Client: The target is UPF0235 protein MFUM_60007 from Methylacidiphilum.

Target sequence: MASARLLIKVLANAKKTELVGMHGEAIKIKLSAPPVEGKANELLLSFLSDRLEVPKGLLRIEKGEKSRLKTIVINEWLEKDSPQDFLLKTKVKKQEEER

Starting nanobody: EVQLVESGGGLVQPGGSLRLSCAASGSYVELFTKAWYRQAPGKGRELVAGIRFNGKIDYADSVKGRFTISRDNAKNTLYLQMNSLRPEDTAVYYCAFGSRRGLSEEALGYWGQGTLVTVSS

A model of the two together, with the target as the first chain:
């Protein structure tokens, strides 16, 4: 039921994979992978899985698989904040969560 | 819709064993972080054990060495093997699943109704 969408602009062949920030209505992400079919996309999904703290299998590229501008679907997104806001706020503190 | 149903609770003597099961249905449940929580009378809920979606397993200190969490993804079932049971293990046990990495109550969005475990002589 709960699907959310995220608009990403990708820059491949970067030295370092990193979230840059907003670029228009999209989030710009640099990827340290060549723009060879599949490789940049796989790295993008892995990066998003880690930063959103969701299983990679809940993510898919809905539009723009071969484009720098991509629409990502996140299935079972149960957070109050949008995925965009969550990515912009994500900090090391969540990785150190008290139990 | 994700639904979780616990079973296997009951009355057992100190030193005994029980195996709890949690049958899960719904989309994507095999990918979720999974946990057992418990709530004793007059106390808040506490984490017992969890398997995060990346495979990492965590146990509460009070159950380490006695309880074992496991899963069968083919059957969408989560298990808790409880050995060497003590009276202080008496509680309602809940299974909980979430799409997030964390094991906090906030991160676990789906909860079962609970199964009662009573450890008494």
């Amino acid at each position: 039921m709960a699907s959310a969408r995220l608009l990403i602009k990708v820059l491949a062949n970067a030295k370092k994979t990193e979230l840059v920030g907003m670029h228009g209505e999209a989030i710009k992400i640099k990827l340290s992978a060549p723009p060879v079919e599949g490789k940049a996309n796989e790295l993008l999904l892995s990066f998003l899985s880690d930063r959103l703290e969701v299983p990679k299998g809940l993510l898919r590229i809905e539009k723009g698989e071969k484009s720098r501008l991509k629409t990502i679907v996140i299935n079972e997104w149960l957070e109050k904040d949008s995925p965009q806001d969550f990515l912009l706020k994500t900090k090391v503190k969540k990785q150190e969560e008290e139990r | 819709e994700v639904q979780l149903v616990e079973s296997g609770g009951g009355l057992v003597q100190p030193g005994g064993s029980l195996r709890l099961s949690c049958a899960a249905s719904g989309s994507y449940v095999e990918l979720f972080t999974k946990a057992w929580y418990r709530q004793a009378p007059g106390k808040g809920r506490e984490l017992v054990a969890g398997i995060r979606f990346n495979g990492k397993i965590d146990y509460a200190d009070s159950v380490k060495g006695r309880f074992t969490i496991s899963r069968d993804n083919a059957k969408n079932t989560l298990y808790l093997q409880m050995n060497s049971l003590r009276p202080e293990d008496t509680a309602v046990y809940y299974c909980a699943f979430g799409s997030r990495r964390g094991l906090s109550e906030e991160a676990l969005g789906y909860w079962g109704q609970g199964t009662l475990v009573t450890v008494s002589s």

Consultant: All structures and binding outcomes discussed here are computed predictions, not measurements.

Client: What happens with Phe53 to Leu and Arg100 to Pro, numbering sequentially along the nanobody?

Consultant: Predicted affinity is far lower, with no reliable binding pose. In the starting design, CDR2's Phe53 rests on the target's Glu53, Val54 and Pro55, while CDR3's Arg100 forms salt bridges to its Glu53 and Glu79. Losing either the aromatic ring or the positive charge could be responsible.

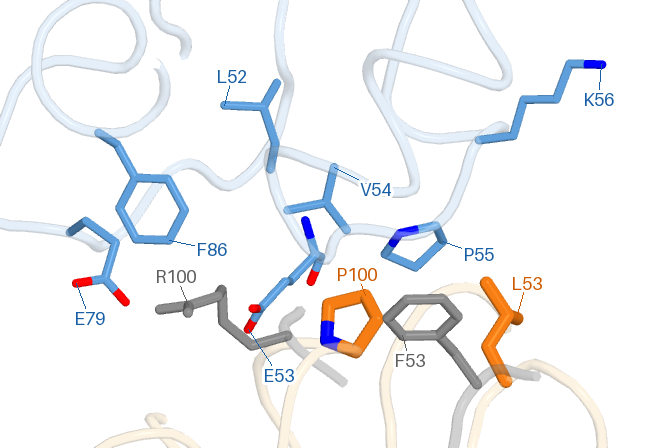
Phe53 to Leu and Arg100 to Pro, overlaid on the earlier pose near target Glu53, Pro55 and Glu79, with old side chains gray, new ones orange and target residues blue. Dashes in these pictures mark polar contacts in a single prediction; the text follows the consensus of the predictions, so the two can differ.

Client: What about Tyr28 to His in CDR1?

Consultant: It is a poorer predicted binder, so the starting design remains the running best. Histidine still lies against the target's Leu58 and Asn75 but loses tyrosine's hydrogen bond to Asn75. Its smaller, more polar ring may also suit the leucine less.

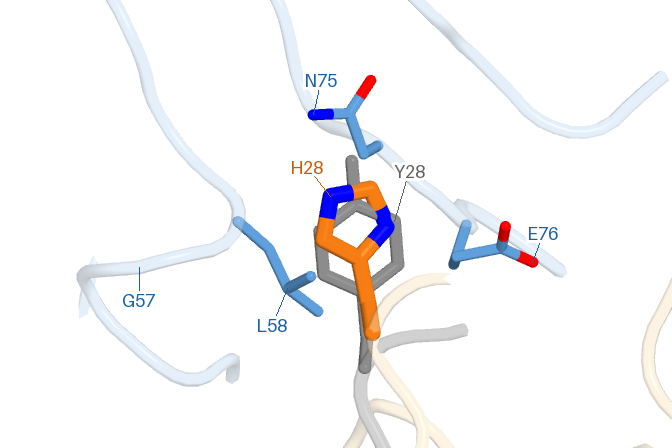
Tyr28 to His beside target Leu58 and Asn75.

Client: And Tyr28 to Phe with Arg52 to Asn?

Consultant: The calculation favors this candidate, which becomes the running best. Phe28 keeps the packing on the target's Leu58 and Asn75, so the hydrogen bond appears dispensable. In CDR2, Arg52 only grazes the target's Arg99, and asparagine makes no lasting contact. The binder's Arg100 also leaves the target's Phe86. Neither mutation can be credited alone.

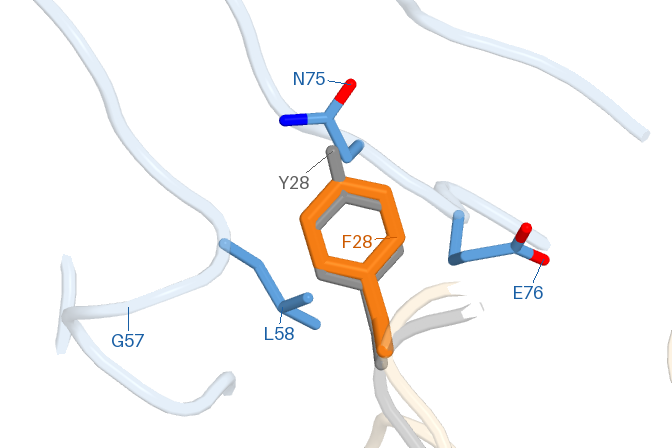
Tyr28 to Phe next to target Leu58 and Asn75.

Client: Suppose Phe28 goes back to Tyr, along with Phe32 to Leu?

Consultant: Predicted affinity is lower. Tyr28 regains its hydrogen bond to the target's Asn75, and Arg100 adds packing on the target's Glu53 and Phe86. However, CDR1's Phe32 sits against the target's Leu58 and Glu76, whereas leucine hardly reaches Leu58. That lost coverage may outweigh the gains.

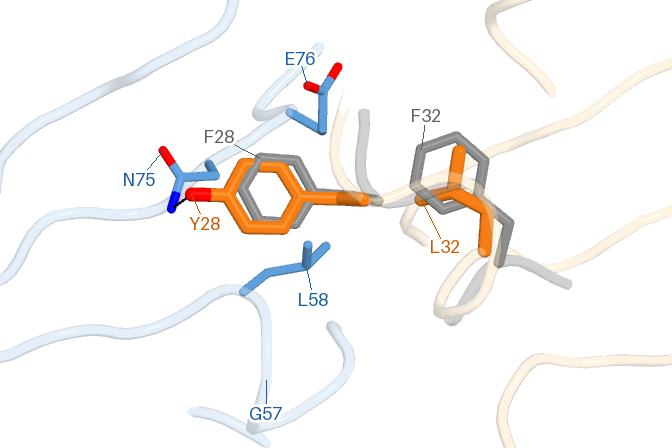
Phe28 to Tyr and Phe32 to Leu near target Leu58, Asn75 and Glu76.

Client: How do Phe32 to Asn and Ser99 to Asn fare?

Consultant: They are strongly disfavored by the calculation, and no dependable pose emerges. The pair removes the ring covering the target's Leu58 and replaces the CDR3 serine that hydrogen-bonds to the backbone of its Glu76. Their separate effects are unknown.

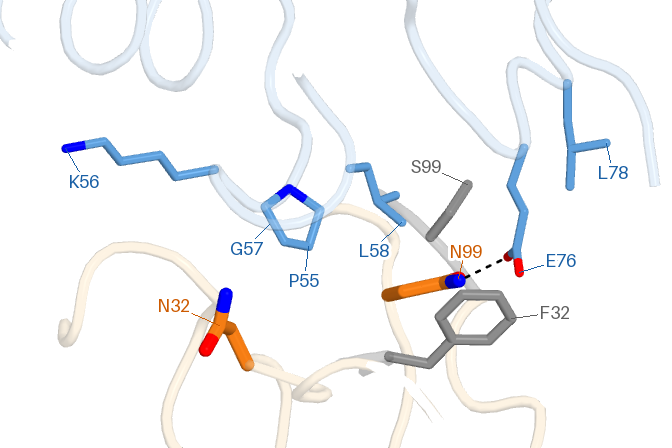
Phe32 to Asn and Ser99 to Asn around target Leu58 and Glu76.

Client: What about Ser99 to Ala with Arg100 to Trp?

Consultant: This is a much poorer predicted binder, again without a trustworthy pose. Alanine lacks serine's hydroxyl, and tryptophan cannot form salt bridges with the target's Glu53 and Glu79. A bulky neutral ring plausibly suits this acidic patch badly, though the mutation is not isolated.

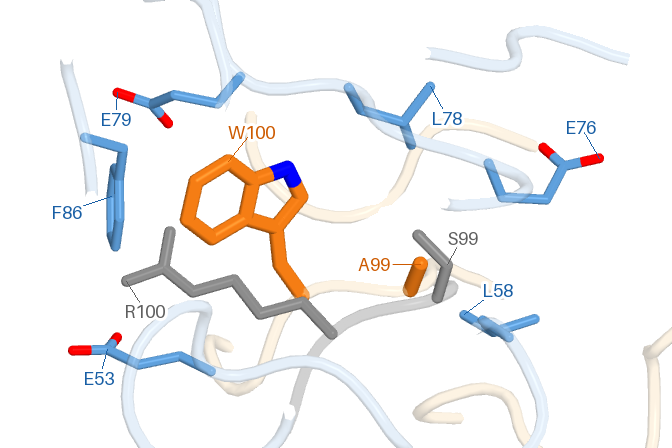
Ser99 to Ala and Arg100 to Trp near target Glu53, Glu76 and Glu79.

Client: And Gly109 to Leu in CDR3?

Consultant: Predicted affinity drops sharply. Glycine merely brushes the target's Leu78, while leucine packs against it, a seemingly good hydrophobic match. The contacts do not explain the loss.

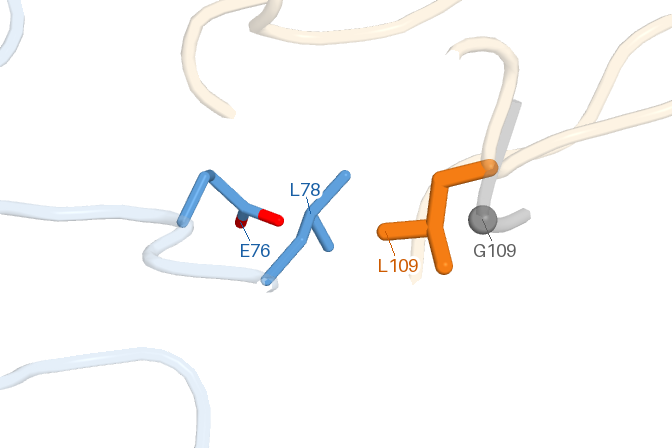
Gly109 to Leu beside target Leu78 and Glu76.

Client: What do Ser27 to Ala and Phe32 to Trp do?

Consultant: The calculation strongly disfavors them and cannot place the binder with confidence. CDR1's Ser27 has only marginal contact with the target's Glu76, so I suspect tryptophan is too large for Phe32's place against the target's Leu58 and Glu76. The alanine could still contribute.

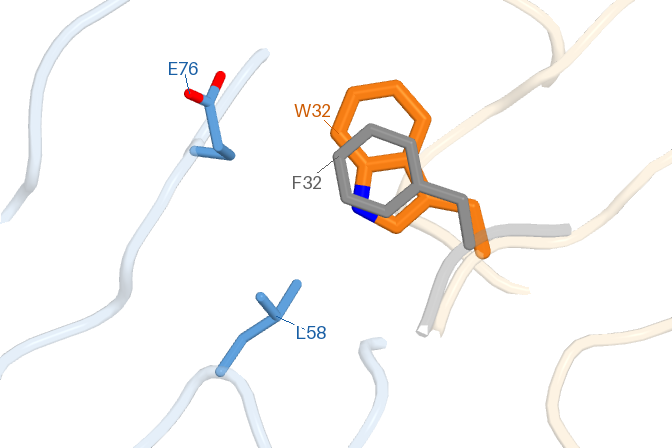
Phe32 to Trp near target Leu58 and Glu76.

Client: How about Ser99 to Pro and Gly109 to His?

Consultant: Predicted affinity is higher, and both mutations enter the running best. Pro99 trades serine's hydrogen bond for packing on the target's Glu76 and Leu78, and His109 also leans on Leu78. The binder's Arg100 gains a hydrogen bond to the backbone of the target's Leu52 and contact with its Phe86. Proline may steady CDR3, but the credit cannot be divided. Evidently position 109 can hold a sizeable side chain, at least alongside Pro99.

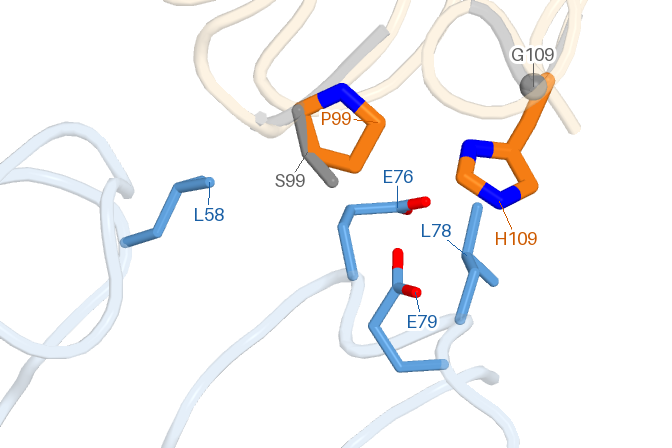
Ser99 to Pro and Gly109 to His by target Glu76 and Leu78.

Client: What does Arg101 to Gln change?

Consultant: Predicted affinity is about the same, and the running best keeps arginine. Either CDR3 residue packs on the target's Glu53 and forms a backbone-to-backbone hydrogen bond with it, so the charge seems unnecessary in this setting.

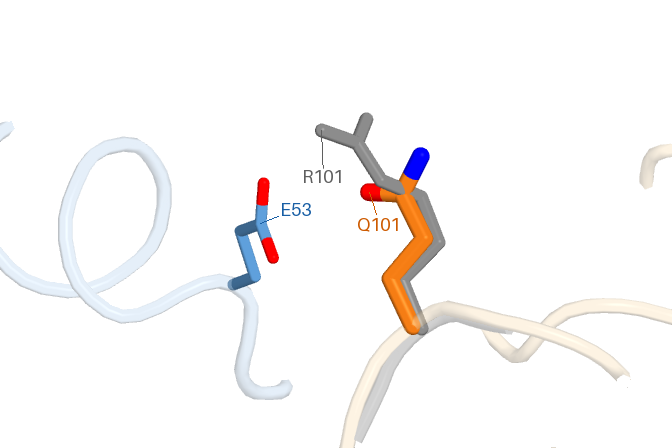
Arg101 to Gln beside target Glu53.

Client: And Phe32 to His?

Consultant: It is a comparable predicted binder, so Phe32 stays. Histidine exchanges packing on the target's Leu58 and Glu76 for a hydrogen bond to Glu76, while Arg100 loses its bond to the target's Leu52. The new polar contact may roughly offset those losses.

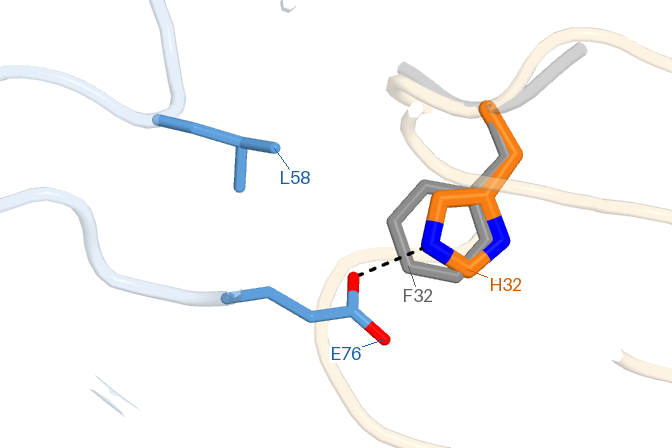
Phe32 to His near target Leu58 and Glu76.

Client: What about Ala107 to Leu in CDR3?

Consultant: The calculation favors it, making this the running best. Alanine has no persistent contact with the target, and leucine only skims its Glu79. So little contact hardly explains the gain, and an effect on the loop's shape is only a guess.

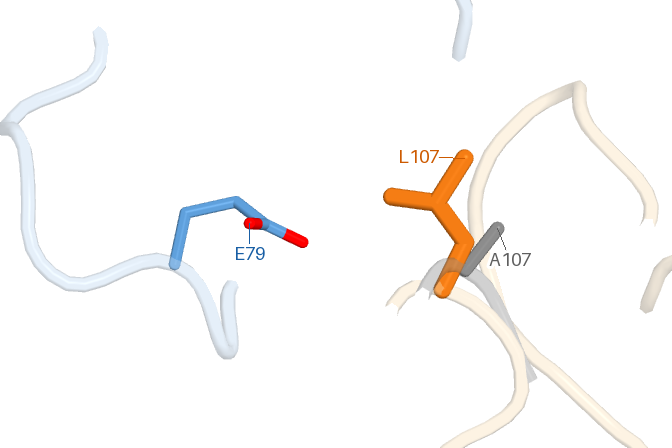
Ala107 to Leu near target Glu79.

Client: How does Phe32 to Tyr compare?

Consultant: Predicted affinity is lower, although tyrosine keeps the packing on the target's Leu58 and Glu76 and adds a hydrogen bond to Glu76. Perhaps the hydroxyl crowds a site better suited to phenylalanine or the compact histidine.

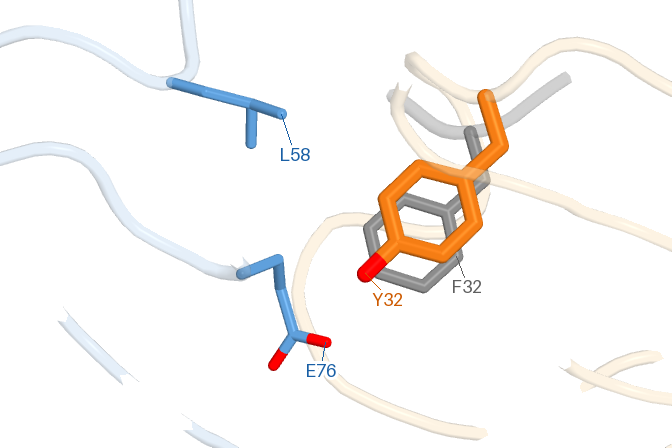
Phe32 to Tyr against target Leu58 and Glu76.

Client: And Leu31 to Tyr with Arg101 to Lys?

Consultant: That gives a poorer predicted binder. In CDR1, Tyr31 covers the target's Pro55, Gly57 and Leu58, as leucine does. Lys101 keeps the backbone hydrogen bond to the target's Glu53 but loses the packing and the salt bridge that arginine makes there in the running best. The binder's Arg100 leaves the target's Val54 and bonds to the Glu53 backbone. Since glutamine is tolerated at 101, lost packing is a likelier cause than the lost salt bridge, though Tyr31 may also matter.

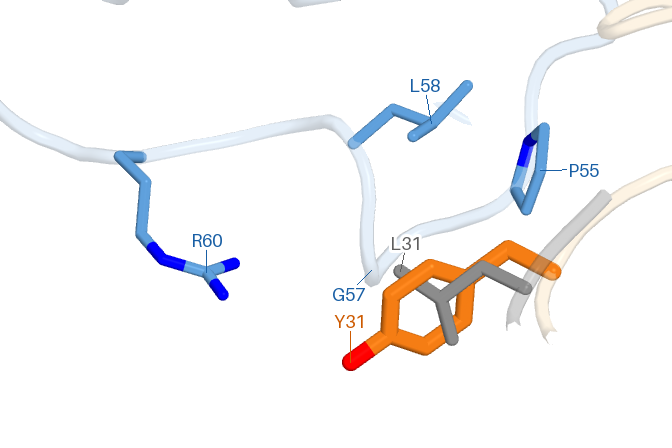
Leu31 to Tyr near target Pro55, Gly57, Leu58 and Arg60.

Client: What if Leu31 to Tyr comes with Tyr110 to Asn?

Consultant: The pair is disfavored by the calculation. Tyr31 again keeps leucine's contacts, and Phe28 gains packing on the target's Glu76. But CDR3's Tyr110 hydrogen-bonds to that glutamate and rests on the target's Leu78, while the shorter asparagine holds neither. That loss is a plausible cause, although Tyr31 is common to both candidates.

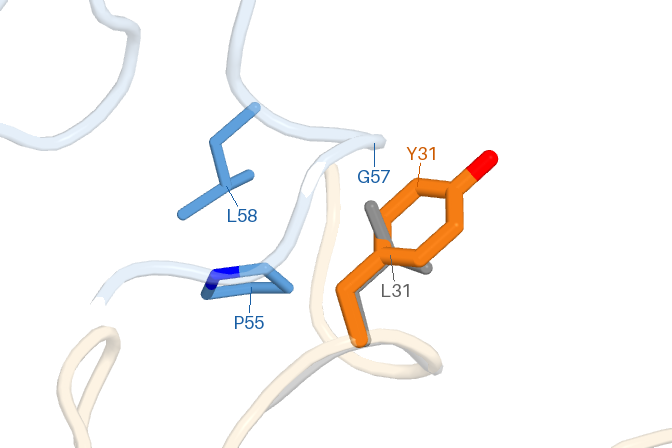
Leu31 to Tyr over target Pro55, Gly57 and Leu58.

Client: And Phe28 to Ser?

Consultant: Predicted affinity falls. Phenylalanine lies across the target's Leu58 and Asn75, whereas serine scarcely reaches Leu58. Together with the histidine result, this suggests a need for a large, mostly nonpolar ring.

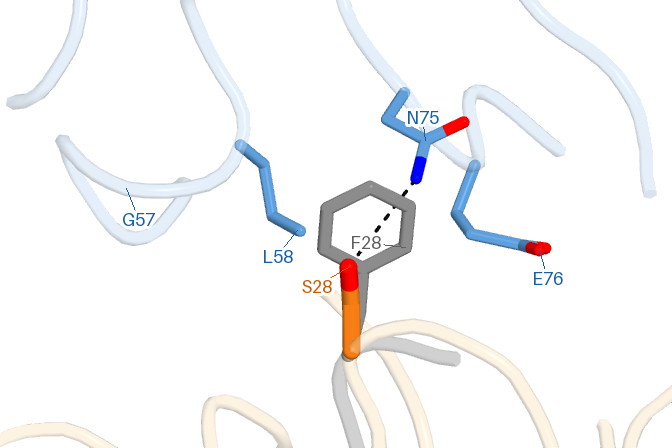
Phe28 to Ser beside target Leu58 and Asn75.

Client: Which design comes out best overall?

Consultant: The one carrying Tyr28 to Phe, Arg52 to Asn, Ser99 to Pro, Ala107 to Leu and Gly109 to His. It is a far better predicted binder than the start, with a confidently modelled interface.

Final sequence: EVQLVESGGGLVQPGGSLRLSCAASGSFVELFTKAWYRQAPGKGRELVAGINFNGKIDYADSVKGRFTISRDNAKNTLYLQMNSLRPEDTAVYYCAFGPRRGLSEELLHYWGQGTLVTVSS

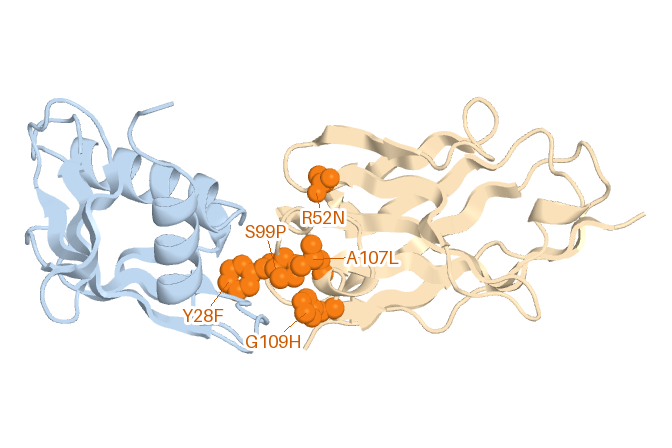
The whole final complex, with the target pale blue, the binder pale orange and side chains that differ from the start as orange spheres.

Client: What does this target want from a binder?

Consultant: The predictions favor nonpolar cover from Phe28, Leu31 and Phe32 around the target's helical Leu58, with Phe53 on its Glu53 to Pro55 loop. Histidine is tolerated at 32.

In CDR3, they favor Arg100, which pairs with the target's Glu53 and packs on its Val54, Trp77, Glu79 and Phe86. Position 101 appears to need packing on the target's Glu53 beside the backbone hydrogen bond, which arginine and glutamine both supply. Pro99, His109 and Tyr110 gather on the target's Leu78, with Tyr110 also bonding to its Glu76. Leu107 helps at the edge for unclear reasons.

The calculations argue against histidine or serine at 28, tyrosine at 32 and leucine at 109. Replacing Leu31, Phe53, Arg100 or Tyr110, or putting leucine, asparagine or tryptophan at 32, also looks risky, though that evidence comes only from paired mutations. An added contact or hydrogen bond is no guarantee of higher predicted affinity.